Substitutions in a minibinder against a double zinc ribbon protein

The target was a double zinc ribbon domain-containing protein from Aeromonas, or possibly one domain of it.

Target sequence: MDLTDTLLTLAGLITAGLILRNRALGQPDWEALPTLPEYLARHPDCVTGDDENARCHACGSDKVVFHPLTGVGDYRLRHTCLACGKILFRSRAIL

Starting sequence of the 91-residue minibinder: SPNAIELIKTIEQMKQYDKIHEILQTLIDQVRILIDADAALNGPDSPLNQKLKKILDKLIDARNDVLIEYEKLFKKARKLIAKIKEEAANN

Predicted structure:
């Protein structure tokens, strides 16, 4: 096995390892987040007119957005307050 | 199928925003490291530390703008998928 084949094999293993680590590291943290109903049960004053969203319990901001955990195609959504940066609750993408 | 073409364009835009978000988050992480290193060497109130904190604020604002636009595109894609399903059900 020559030097070029060794370097390509090593790069492929490192890349695959990084992808698997990113997928594995995110799942337990995402599952630990409350769902929207659980979040609102803990923080009833954070209810808004949008039944898919909530106010931030830490700062009171309604600027809460969602984003897929690892990018386009990931059904695991995190809802984050843009004012203070706290990750508040989870949901599943329904397309 | 105008809706299918628009969906493909929307998904391609979402992929570009994912890349921009990843770059911005990497830059934010690097600037935080520089802020901490400078604070250890020159104190947290040094002129360089103050400039780095202002750069960090701008990066966070840009990252937040990207997340806002991504959410708009996601909601647009959801509506386009619903329209395409309606078209298929009517034909």

All structures and effects on binding described here were computed, not measured in a laboratory.

The first round applied D18E/F74E to the starting design, the initial parent sequence. Binder D18, in helix 1, had hydrogen-bonded to target H67 and the V72 backbone and rested against G71, while binder F74, in helix 2, lay against target F66 and L95. Set against the parent, the variant was predicted to be a far weaker binder. It could not be placed reliably on the target. A charge among hydrophobic side chains and an overlong hydrogen-bonding partner were both plausible causes.

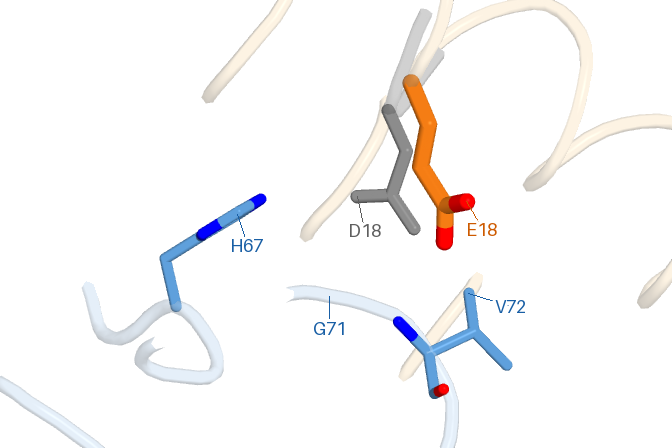
D18E near target H67, G71 and V72, with the variant overlaid on the parent's pose, the old side chain in gray, the new one in orange and target residues in blue. In every panel, a dashed line is a polar contact in that particular model; the description keeps to bonds found in a majority of the models.

K85Q replaced a helix 2 lysine that only grazed target L95. The model estimated that binding was essentially unchanged, and the parent was kept. Q85 made no steady contact, although binder F74 gained one with target A93. The lysine probably contributed little.

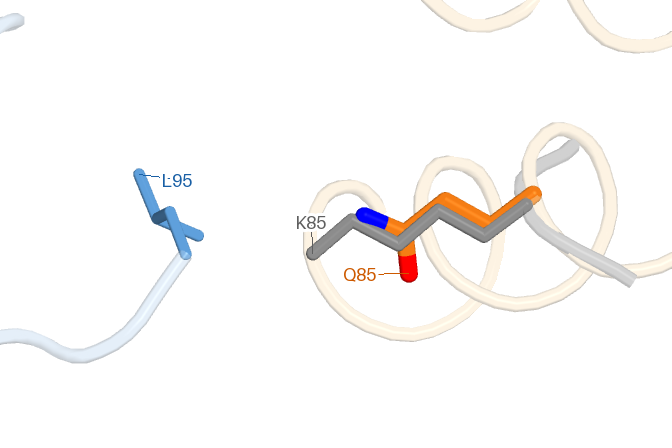
K85Q beside target L95.

Next came E71Y/F74L/K85V. Binder E71, in helix 2, had lain against target V65 and F66 and hydrogen-bonded to the F66 backbone; binder F74 touched target F66 and L95, and binder K85 brushed the latter. The variant fell far short of the parent in the prediction and was dropped. No dependable pose emerged, so the effects of losing the carboxylate and the phenyl ring could not be traced.

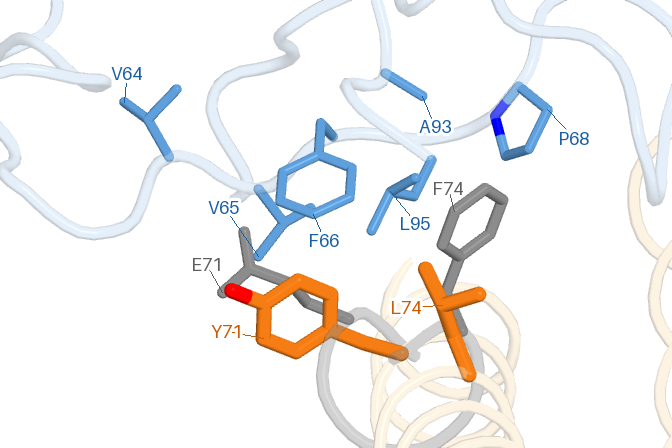
E71Y and F74L with target V65, F66, P68 and L95.

L67W/E71F put aromatic rings in place of binder L67, which had touched target H67, and binder E71, the partner of the target F66 backbone. Compared with the parent, this was a much weaker predicted binder, and it was discarded. Its placement was uncertain; crowding by tryptophan or loss of the hydrogen bond could have been responsible.

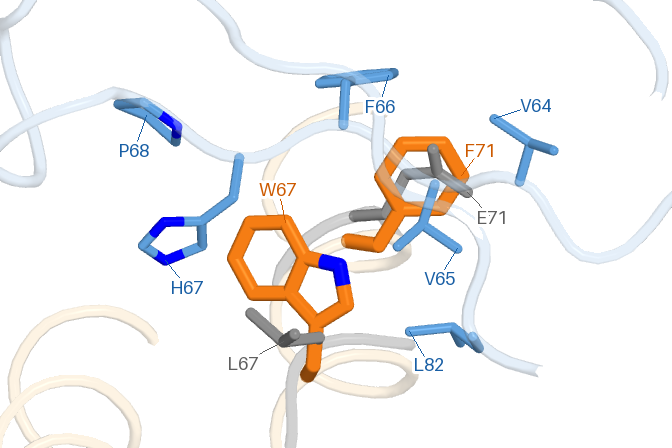
L67W/E71F overlaid on the parent's pose, near target V65, F66, H67 and L82.

The following round tested E71F alone, at the site facing target V65 and F66. The model estimated that it greatly diminished binding, so the parent stood. Again there was no trustworthy pose. Phenylalanine offers packing surface but cannot replace a carboxylate as a hydrogen-bond acceptor, which suggested that the backbone bond mattered, as it may have in both earlier rounds that changed E71.

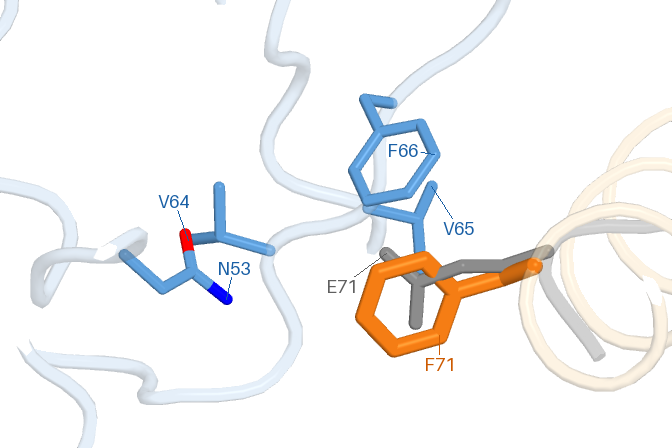
E71F with target N53, V64, V65 and F66.

R78I removed a helix 2 arginine that had formed a salt bridge with target E52 and leaned on L95. The variant was predicted to underperform the parent and was not retained. I78 only skimmed target I94 and L95, and binder F74 traded target L95 for A93. The shorter, branched side chain may have loosened the hold on the target's C-terminal tail, besides giving up the charge pair.

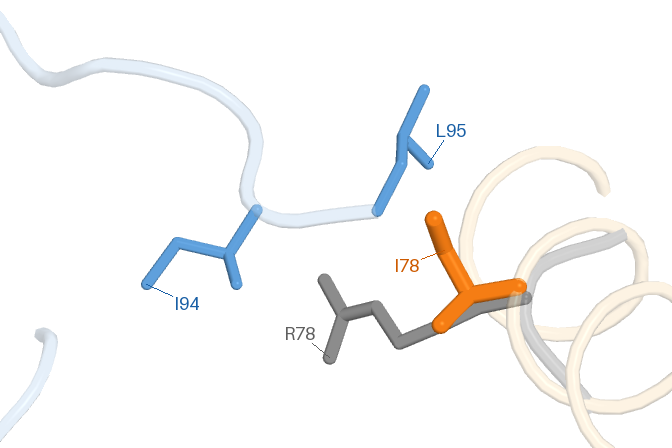
R78I near target I94 and L95, with the old binder overlaid on the new pose.

Q30I/I81V changed both helices. Binder Q30 had no steady partner, whereas binder I81 rested on target L95. The variant was modelled as a stronger binder than the parent and became the new parent sequence. I30 now met target I19, and V81 still reached target L95. A new hydrophobic contact with the target helix was a reasonable explanation, though neither substitution was tested alone.

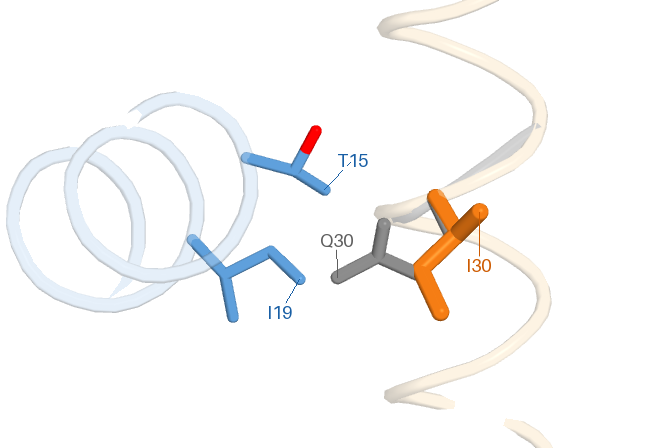
Q30I near target T15 and I19, with the old binder overlaid on the new pose.

D18T/I33R altered helix 1, where D18 had hydrogen-bonded to target H67 and V72, and binder I33 had lightly touched target T15 and L18. By the model's estimate, binding dropped sharply, and the parent was retained. T18 made only glancing contact with target T70, G71 and V72, and R33 found no lasting partner. Loss of the aspartate's hydrogen bonds was a likely contributor.

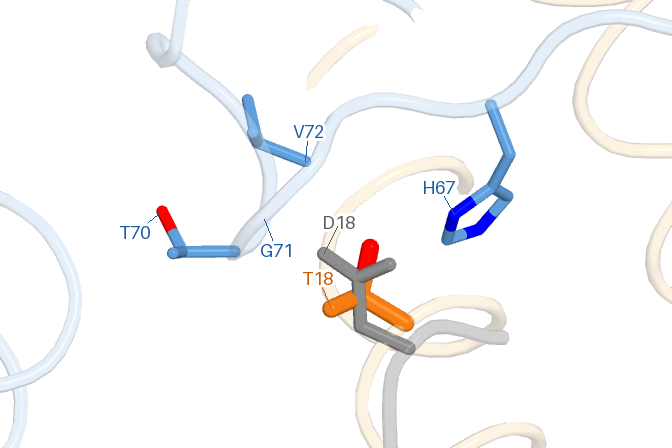
D18T with target H67, T70, G71 and V72.

M14I/E71V/R78T replaced binder residues that had, respectively, touched target V72, hydrogen-bonded to target F66 and paired with target E52. On assessment, predicted binding lay far below that of the parent, which stayed. The complex had no reliable arrangement. Valine cannot supply the glutamate's hydrogen bond, and adding β-branched residues may also have strained the helices.

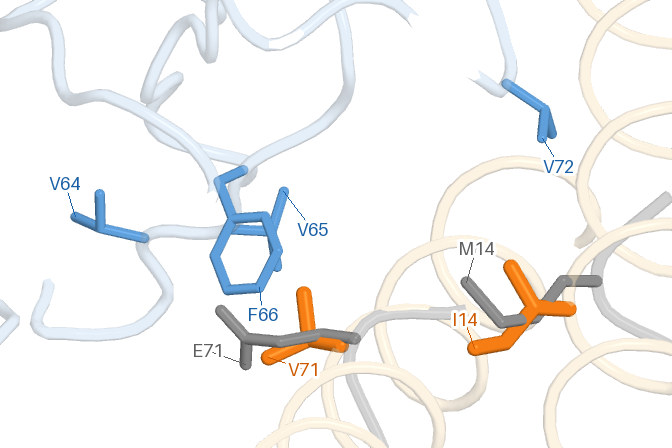
E71V and M14I with target V64, V65, F66 and V72.

T26Y/I30M/N64Y followed. Binder T26 had hydrogen-bonded to target R23, binder I30 had touched target I19, and binder N64 had nestled against target L82 while hydrogen-bonding to its backbone. Set against the parent, the variant was a far weaker computed binder and was rejected. Y26 and M30 had no steady partners, Y64 lay against target K63 and L82 without the backbone bond, and binder D18 lost its bond to target V72. The added bulk apparently could not compensate for the lost hydrogen bonds.

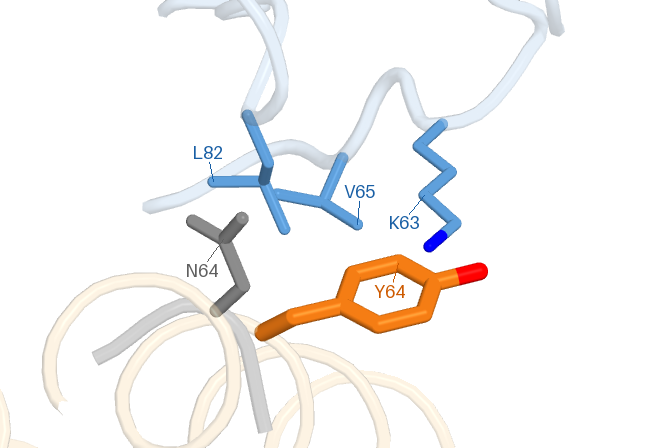
N64Y with target K63, V65 and L82.

I68S put a small polar residue where a helix 2 isoleucine had pressed against target L82. The model estimated a large loss of binding, and the parent remained. S68 scarcely reached target V65 and L82. As a lone substitution, it suggested that this site needed hydrophobic bulk.

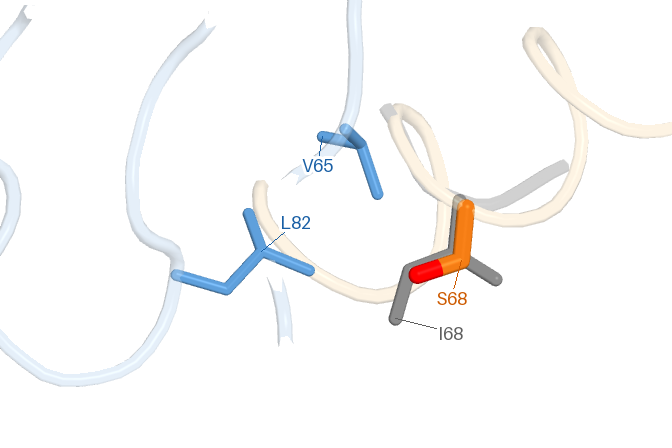
I68S beside target V65 and L82.

F74W enlarged the binder ring that sat against target F66, A93 and L95. The variant was predicted to outperform the parent and took its place. W74 kept those partners and added target P68 and L77, so the broader indole probably covered the hydrophobic patch more fully. Binder Y70 exchanged its packing against target V72 for a hydrogen bond to that residue's backbone. Binder R78 lost its salt bridge to target E52, which therefore seemed dispensable.

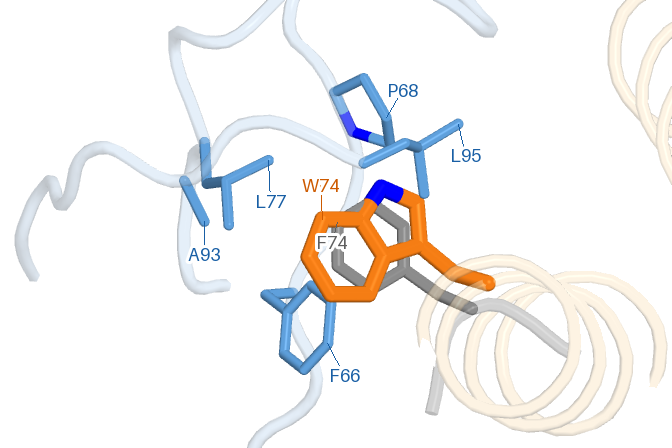
F74W among target F66, P68, L77, A93 and L95.

I30V/R78L shortened binder I30, which had contacted target I19, and replaced binder R78, by then hydrogen-bonded to the backbone of target I94. The variant was expected to be a much weaker binder than the parent and was set aside. With no credible pose, the cause remained open, though valine has less reach and the leucine side chain cannot donate a hydrogen bond.

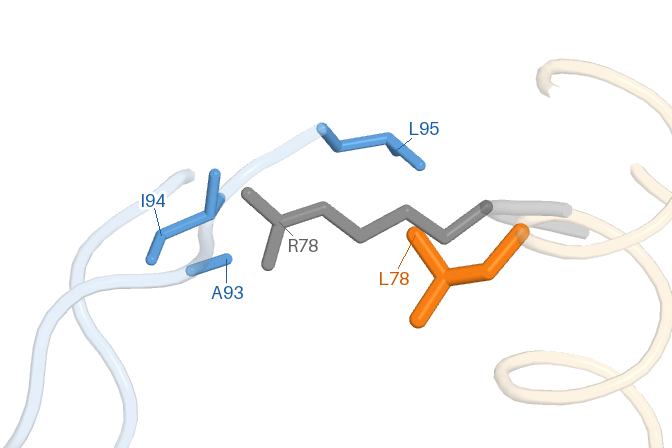
R78L with target A93, I94 and L95.

In I68E/K75L, the outgoing isoleucine had touched target L82 and the lysine target F66. The model estimated that the pair severely diminished binding, so neither was kept. Both new residues retained those partners. Elsewhere, binder I30 lost target I19, binder W74 lost target P68, and binder Y70 reverted from hydrogen bonding to packing at target V72, while the salt bridge from binder R78 to target E52 returned. A carboxylate beside the target leucine may have shifted the binder, although K75L could have contributed.

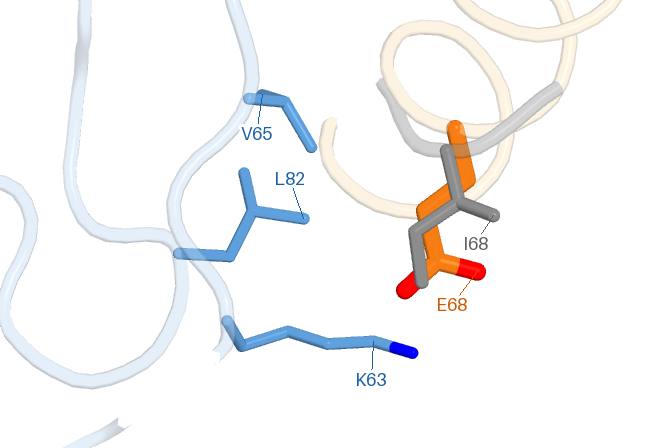
I68E with target K63, V65 and L82.

H21L/K58D/K85E changed a helix 1 histidine that only brushed target H67 and two helix 2 lysines without steady contacts. The variant outperformed the parent in predicted binding and became the parent sequence. L21 settled against target H67, while D58 and E85 had no regular partners. Closer nonpolar packing on the histidine ring may have helped, but its effect could not be separated from the change in charge.

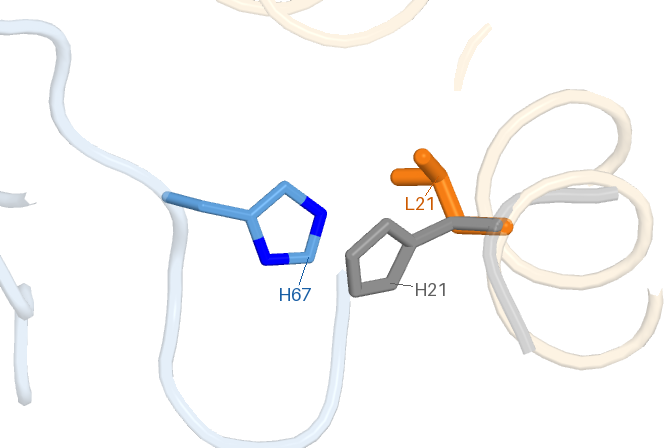
H21L beside target H67.

Another round introduced D29K/K75L/R78Q. Binder D29 had touched target I19 and formed a salt bridge with target R23, while binder K75 and R78 lay against target F66 and L95, respectively. Against the parent, the variant was a far weaker predicted binder and was not adopted. No secure pose was found. Lysine facing the target arginine could have been repulsive, but the other substitutions may have shared the cost.

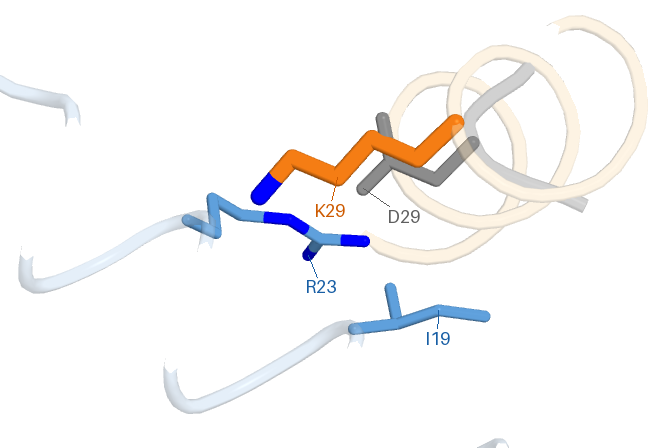
D29K overlaid on the parent's pose, near target I19 and R23.

The best design overall carried H21L/Q30I/K58D/F74W/I81V/K85E. It was predicted to bind far better than the starting design, with a confidently modelled interface.

Final sequence: SPNAIELIKTIEQMKQYDKILEILQTLIDIVRILIDADAALNGPDSPLNQKLKKILDDLIDARNDVLIEYEKLWKKARKLVAKIEEEAANN

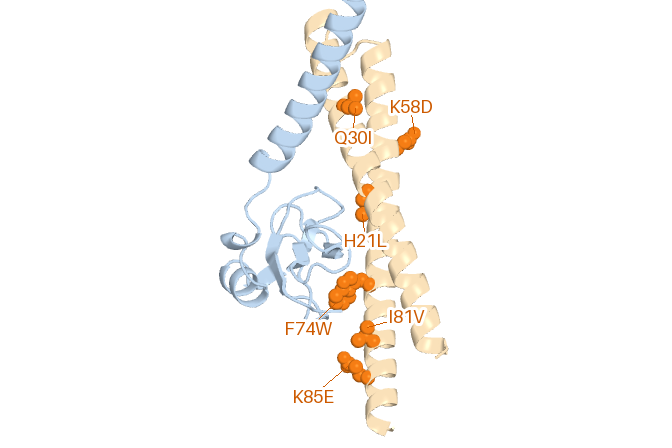
The whole final complex, with the target in pale blue, the binder in pale orange and side chains that differ from the start as orange spheres.

The predictions favored a binder that combined hydrogen bonds to the target backbone with hydrophobic packing around the target strand from V64 to P68. Single substitutions gave the clearest evidence, all in binder helix 2: glutamate at 71 for the target F66 backbone, a bulky aliphatic residue at 68 against target L82, tryptophan at 74 across target F66, P68, A93 and L95, and arginine rather than isoleucine at 78 near the target's tail.

With less certainty, because the substitutions came in groups, the predictions favored binder D18 and N64 for backbone bonds to target V72 and L82, binder T26 and D29 as polar partners of target R23, and binder L21 and L67 against target H67. Binder I30 arrived with a predicted gain, although its contact with target I19 was not evident in the final complex. The changes to avoid were aromatic or aliphatic replacements for binder E71, small polar or acidic residues at 68, positive charge facing target R23, and exchanges of the short hydrogen-bonding residues at binder positions 18 and 64; every variant containing one had much poorer predicted binding.